The target is an anti-sigma factor antagonist from the Thermotogota, or possibly one domain of that protein. Its binding site is largely helical, with a hydrophobic patch accompanied by several basic side chains.

Target sequence: MNDLKIQSKTEEKRVIVYISGDIDAYHSPKLKEEMDTFVNGELSDIALDLSDVPYIDSAGLGTLVSILRETRNAKKALKLVGLRQNIKRIFEMTRLDKIFDVYDTLEESAVGNKRVGGSY

The starting minibinder, of 85 residues: NKKEELLQLLIVFIIQEKILEAAKNDPELIEKFIEIVKESLKEEIKKLRKFMSLKEIKKILRKVVKSSEMKEIFEIVVEELKKEQ

Co-folded model of the target and the binder:
Amino acid sequence: MNDLKIQSKTEEKRVIVYISGDIDAYHSPKLKEEMDTFVNGELSDIALDLSDVPYIDSAGLGTLVSILRETRNAKKALKLVGLRQNIKRIFEMTRLDKIFDVYDTLEESAVGNKRVGGSY
Amino acid sequence: NKKEELLQLLIVFIIQEKILEAAKNDPELIEKFIEIVKESLKEEIKKLRKFMSLKEIKKILRKVVKSSEMKEIFEIVVEELKKEQ
């Protein structure tokens, strides 16, 4: 089990939230609490960098959906960036890639929405 | 094989049940989630039915389902698959 670490950086028009460690039932309350801070913050574009997250379980995925719901209620954009291959495959099987705005890189997430046609 | 496809269906099923619960109380989000859950379950059940009947699959899912919402969804999917035969 890898401890969850959360760091953030404010750019001109967005906050970038760097996540490392496991997003599971044990760590999800901390993730949710920290994300509430950004959802209630000033910037409307939130990029969640998941490139250092090796594992997400069903509780972690439910937590991401709860965060998505809260960002939508706040009229903010939530972008998921850098999903590792094992996690990207779970998103594809569950069709979560049709619900979340998913990008391979932070650069791509700054330009706009996810790519049309799933050519990633 | 049968064991791999059954495990994959169960993993998807458990995840989708959690996702629906998390989407609760957002009418637009829940509608979109119901659509993707139906699509995902239909695909996984189609893969498994090469090894098991729809009746057997339905029986297994009834044993693992925890929410009435998810029960309604997978029973609709199974009924739709019966009509496509």

The binder's first helix lies against Ser58, Leu61, Gly62, Val65, Met93, Thr94 and Leu96 of the target. The following loop and second helix cover the target's Ile99 and reach its basic residues Arg69, Arg72, Arg95 and Lys98. All structures and binding effects described here are inferred by computation, not observed. Each design is made from the best one so far, called the template, and is compared with it.

If K32E were made in the starting binder, binding to the target would probably be about the same. Lys32, in the second helix, rests against the target's Ile99. Glutamate keeps that contact and adds a salt bridge to the target's Arg72, but the binder's Asp26, Glu28 and Leu29 all lose their hold on that arginine. The new pairing seems merely to replace existing ones, and the template is unchanged.

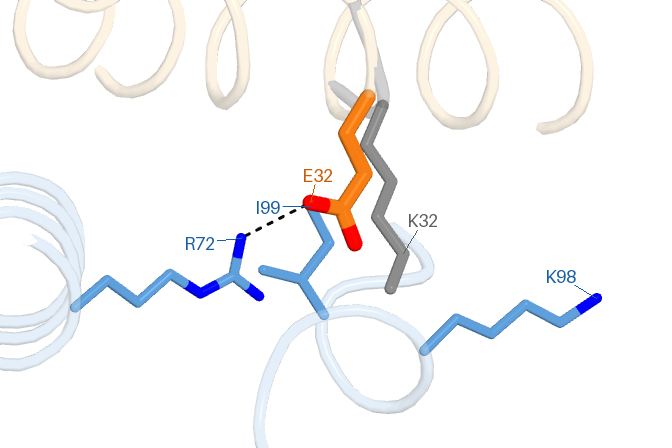
The K32E substitution beside Arg72, Lys98 and Ile99, with the old side chain in gray, the new one in orange and target residues in blue. Dashes in these pictures mark polar contacts in a single prediction; only those that persist from model to model count as bonds in the text.

When the binder is modified through L29I, its predicted affinity falls sharply. Leu29, early in the second helix, lies against the target's Arg69 and Arg72. Isoleucine has the same volume but branches closer to the backbone, which may suit neither the helix nor the space beside these arginines. The variant cannot be placed reliably on the target, so this explanation is tentative. Leucine stays.

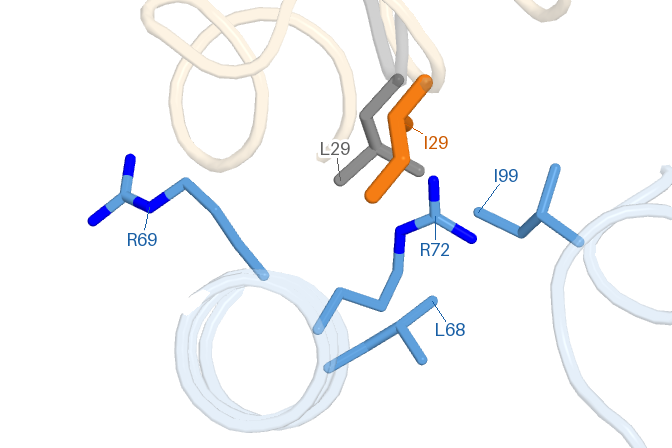
The L29I substitution with target residues Leu68, Arg69, Arg72 and Ile99.

In silico, I36A should raise affinity for the target. Ile36, in the second helix, touches the target's Arg95 and Ile99, whereas alanine touches Arg95 and Lys98. Elsewhere the binder's Val12 meets the target's Thr94, and the backbone of its Lys24 forms a hydrogen bond with the target's Arg69. The binder's Phe33 shifts from Leu96 to Arg95, and its Ile15 leaves Leu61. A smaller side chain plausibly lets the helices settle differently on the site. This design becomes the template.

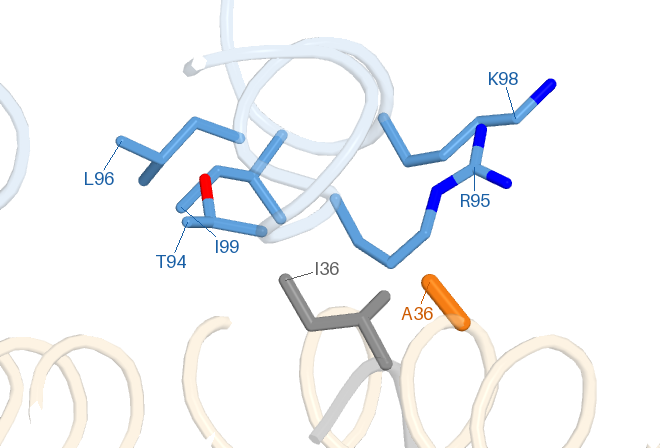
The I36A substitution with target residues Thr94, Arg95, Leu96, Lys98 and Ile99.

In the I15T variant, the modelled association is weaker than in the new template. Ile15, in the first helix, contacts the target's Thr94. Threonine retains this contact and also reaches Leu61, while the binder's Val12 parts from Thr94. The binder's Ser40 gains a hydrogen bond to the backbone of the target's Met93, and its Glu43 a salt bridge to Arg95. These gains apparently cannot offset a smaller, more polar side chain on a hydrophobic surface, and isoleucine is retained.

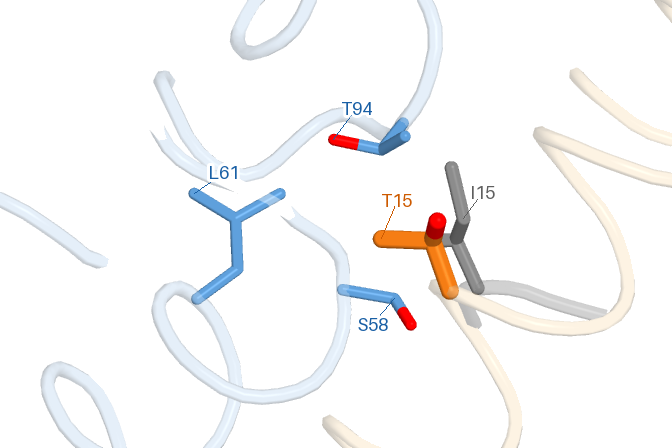
The I15T substitution with target residues Ser58, Leu61 and Thr94.

Introduced into the template, E43D is predicted to be a neutral change. Glu43, in the second helix, pairs with the target's Arg95 in the starting binder but has no lasting partner in this template. Aspartate finds none either. Shortening an unengaged side chain while preserving its charge would be expected to matter little, and the substitution is not kept.

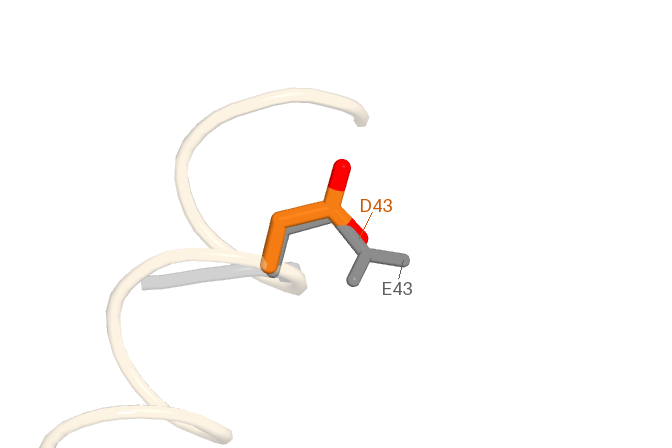
The E43D substitution, with no target residue near enough to be drawn.

If A22L were made, binding would probably be severely compromised. Ala22, in the first helix, sits against the target's Gly62 and Val65, and its backbone forms a hydrogen bond with Arg69. Leucine preserves these interactions, but despite some gains elsewhere, the binder's Val12, Lys18 and Lys24 lose their respective contacts with Thr94, Ser58 and Arg69. A glycine on a helix face allows a very close approach, and leucine likely wedges the partners out of position. The template keeps alanine.

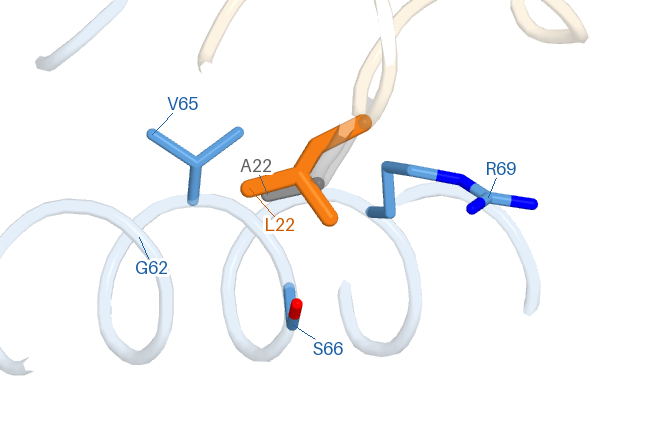
The A22L substitution with target residues Gly62, Val65, Ser66 and Arg69.

With the neighboring position modified through A23V, computed affinity falls. Ala23 only grazes the target's Val65 and Arg69, and valine makes similarly faint contact with Val65 and Ile99. Although the binder's Ser40 gains its bond to Met93, its Ala22 leaves Gly62, its Val12 leaves Thr94, and its Lys24 loses the backbone bond to Arg69. Branching next to the backbone may disturb the close fit of this end of the first helix. The design is set aside.

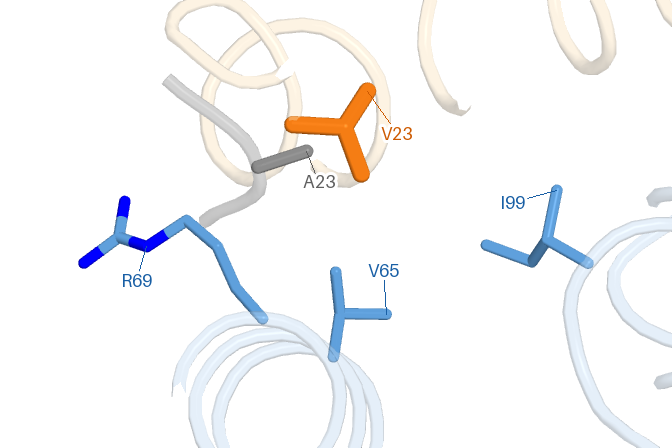
The A23V substitution with target residues Val65, Arg69 and Ile99.

In silico, A23M should leave affinity about where it is. Methionine packs against the target's Val65, which alanine only brushes. The binder's Lys24, however, trades its backbone bond to the target's Arg69 for a contact that brings like charges together, so gain and cost may cancel. Tolerance of this longer, flexible residue suggests that the difficulty with valine is one of shape more than size. Ala23 remains in the template.

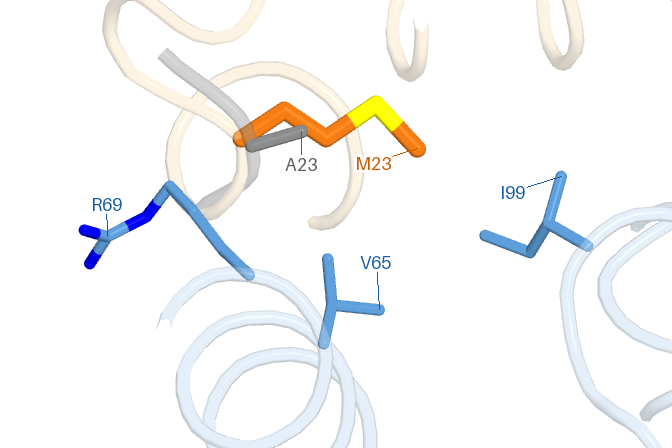
The A23M substitution with target residues Val65, Arg69 and Ile99.

In the Q16G variant, the bond with the target is predicted to be weaker than in the template. Gln16, in the first helix, lies against the target's Thr94 and forms a hydrogen bond to its backbone. Glycine makes no stable contact and may also loosen the helix. Among other shifts, the binder's Val12 and Lys24 lose their interactions with Thr94 and Arg69, and its Lys32 approaches the like charge of Arg72. Any of these could contribute, and glutamine is kept.

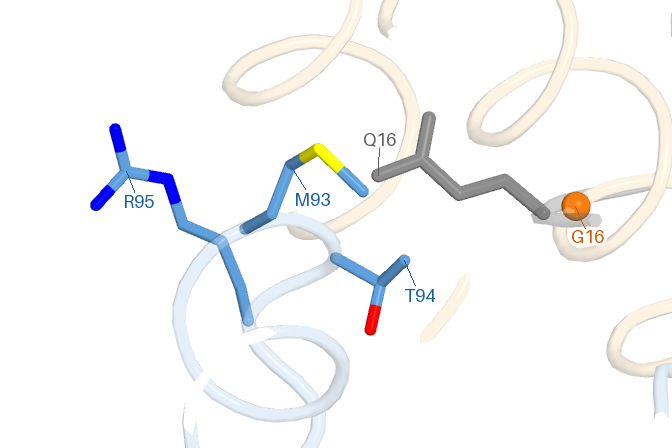
The Q16G substitution with target residues Met93, Thr94 and Arg95.

Introduced into the loop between the first two helices, D26Y is a large setback for predicted binding. Asp26 rests on the target's Arg69 and forms a salt bridge with Arg72. Tyrosine still touches Arg69 but has no charge to offer Arg72, and the bridge from the binder's Glu28 to that arginine disappears too. An aromatic ring appears to be a poor exchange for this charged network, so the template stands.

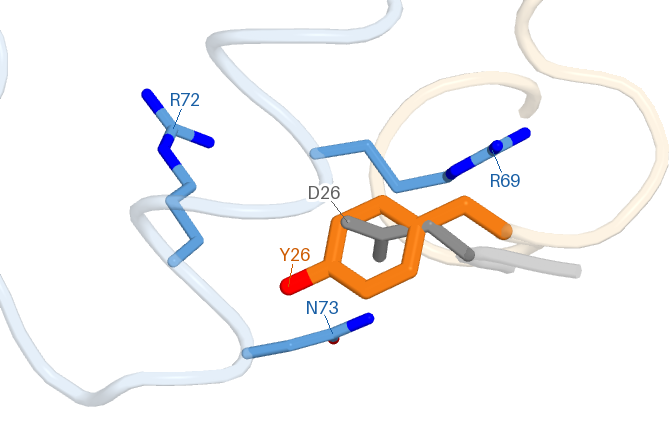
The D26Y substitution with target residues Arg69, Arg72 and Asn73.

If D26Q were made instead, binding would probably be greatly impaired. Glutamine maintains the contact with the target's Arg69 and adds a hydrogen bond to Asn73, yet Arg72 again loses its bridges to binder positions 26 and 28. As with tyrosine, the binder's Leu29 also leaves the target's Ile99. That such different neutral residues fare alike points to the negative charge as the important property. Aspartate is retained.

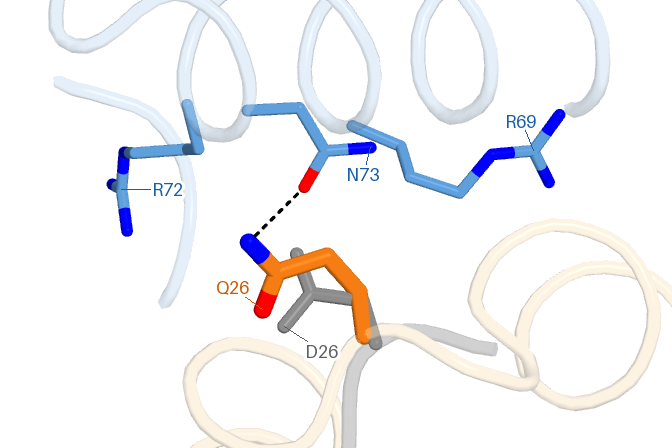
The D26Q substitution with target residues Arg69, Arg72 and Asn73.

When the first helix is modified through I15E, expected affinity falls steeply. Glutamate keeps isoleucine's contact with the target's Thr94 and forms a hydrogen bond with Ser58. The binder's Lys18 switches from packing to hydrogen bonding at the same serine, and its Val12 leaves Thr94. The new bonds probably fail to repay the cost of drawing a charge out of water. Together with I15T, this suggests a need for a nonpolar residue here, and Ile15 stays.

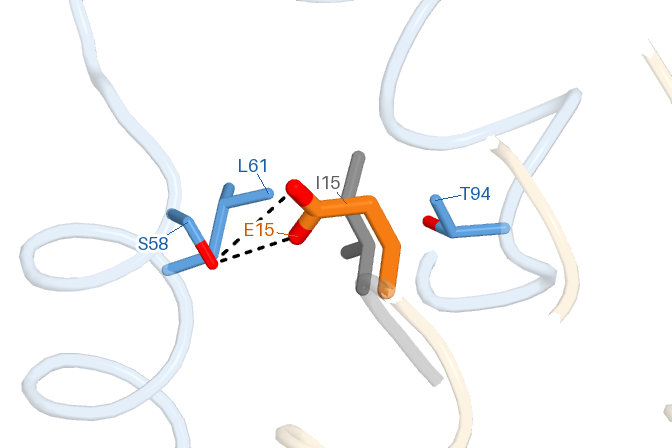
The I15E substitution with target residues Ser58, Leu61 and Thr94.

In silico, F33V should increase affinity for the target. Phe33, in the second helix, contacts the target's Arg95 and Ile99, while valine contacts only Ile99. The binder's Ile15 now reaches Leu61, its Ala36 meets Ile99, and its Glu39 forms a salt bridge with Lys98. In exchange, its Val12 leaves Met93 and its Gln16 releases Thr94. Removing the ring may allow a better overall seating that outweighs these losses. This design, carrying I36A/F33V, becomes the template.

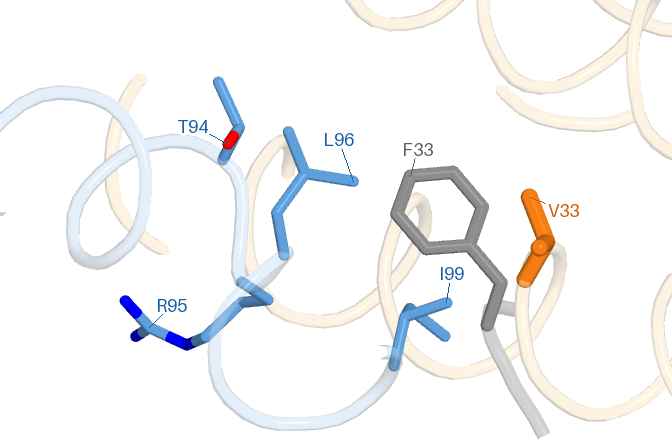
The F33V substitution with target residues Thr94, Arg95, Leu96 and Ile99.

In the K32E variant of this template, modelled binding is about as strong as before. Lys32 now only skims the target's Lys98 and Ile99. Glutamate again pairs with the target's Arg72 at the expense of the binder's Asp26, Glu28 and Leu29. The same exchange in a different background supports the idea that these residues compete for one arginine. The substitution is not adopted.

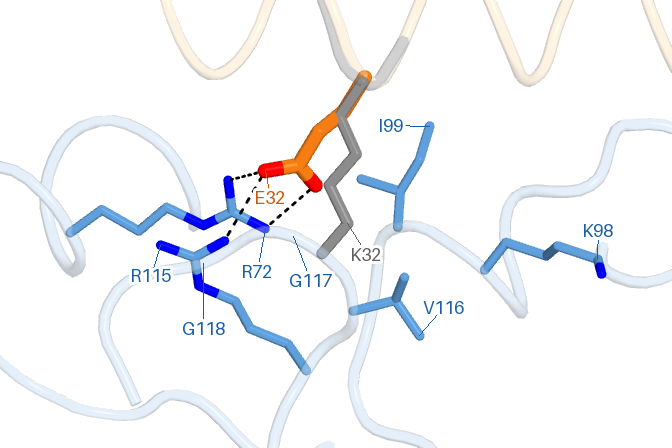
The K32E substitution with target residues including Arg72, Lys98, Ile99 and Arg115.

Introduced into the I36A/F33V template, E43D is computed to be neutral for binding. Here Glu43 makes only marginal contact with the target's Arg95, whereas aspartate forms a salt bridge with it. The added bridge brings no evident benefit, perhaps because an ion pair at the edge of an interface competes with water. Glutamate remains.

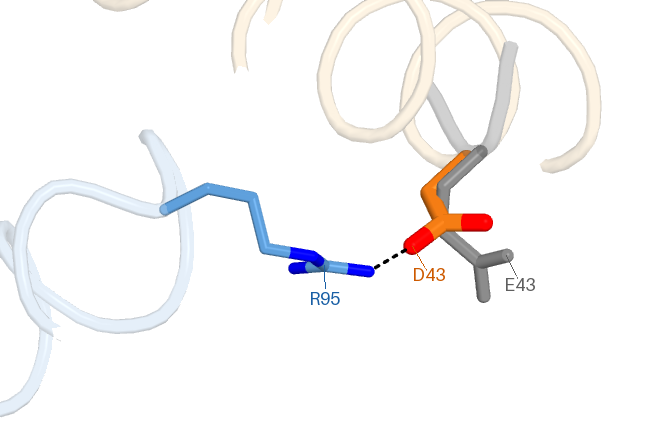
The E43D substitution with target residue Arg95.

If I11F were made, binding would probably be essentially untouched. Ile11, in the first helix, has no persistent contact with the target, while phenylalanine extends to the target's Ile90 and Met93. The ring is chemically suited to these nonpolar neighbors, and the contacts do not explain the lack of a gain. The template is left as it is.

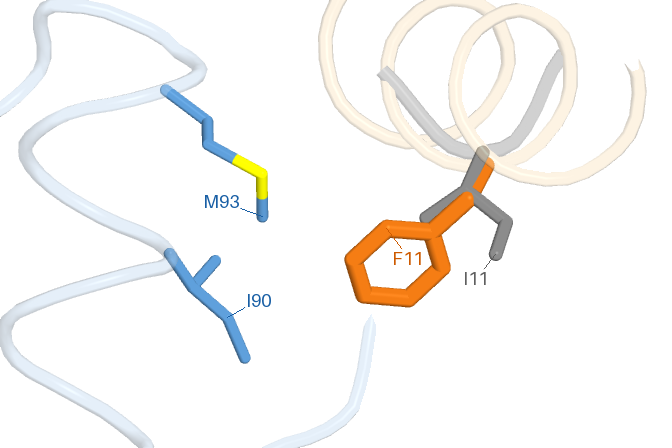
The I11F substitution with target residues Ile90 and Met93.

With the binder modified through E44Q, predicted affinity holds steady. Glu44, in the second helix, has no regular partner on the target, and glutamine merely brushes the target's Met93. The charge at this peripheral position seems to matter little, and the substitution is not carried forward.

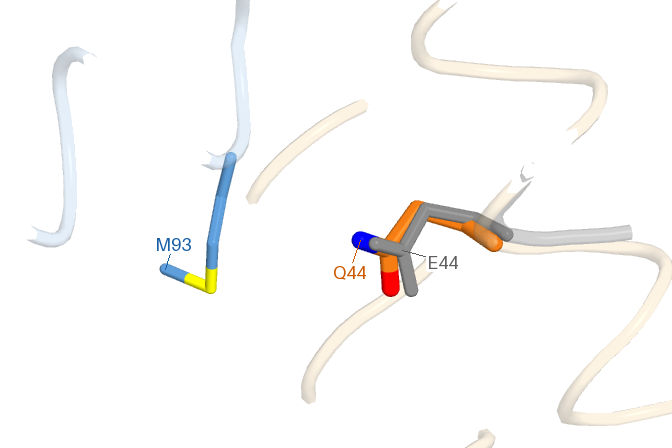
The E44Q substitution with target residue Met93.

The best design overall is F33V/I36A. It is predicted to bind far better than the starting binder, and its interface is modelled with confidence.

Final sequence: NKKEELLQLLIVFIIQEKILEAAKNDPELIEKVIEAVKESLKEEIKKLRKFMSLKEIKKILRKVVKSSEMKEIFEIVVEELKKEQ

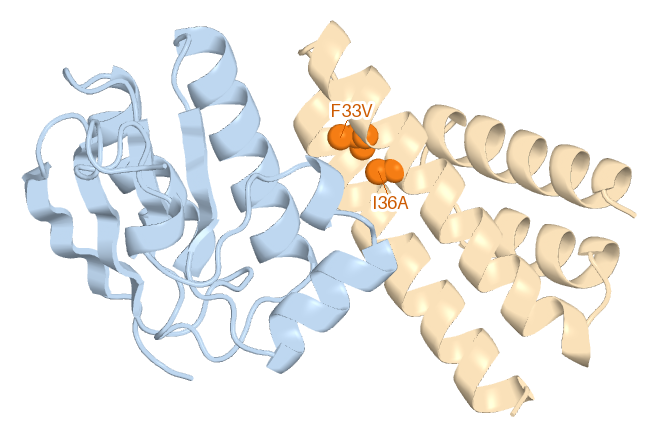
The whole final complex, with the target in pale blue, the binder in pale orange and the side chains changed by F33V/I36A as orange spheres.

The predictions favor a binder whose first helix presents a close-fitting, largely nonpolar face. Its Val12, Ile15 and Ile19 cover the target's Leu61, Val65, Thr94 and Leu96, while the small Ala22 sits against the target's Gly62. Around the loop they favor an acidic Asp26, which joins the binder's Glu28 in pairing with the target's Arg72, and a leucine at position 29 against Arg69 and Arg72. Along the second helix, the compact Val33 and Ala36 are preferred to their bulkier predecessors over the target's Ile99. Nearby, the binder's Glu39 pairs with Lys98 and its Ser40 bonds to the backbone of Met93.

The same predictions argue against polarity or charge at binder position 15, glycine at 16, bulk at 22, branching near the backbone at 23 or 29, and loss of the negative charge at 26. Added contacts from positions 11, 32 and 43 bring no clear advantage. On this target, the computed gains come from trimming side chains on the second helix while preserving the nonpolar face and the acidic loop.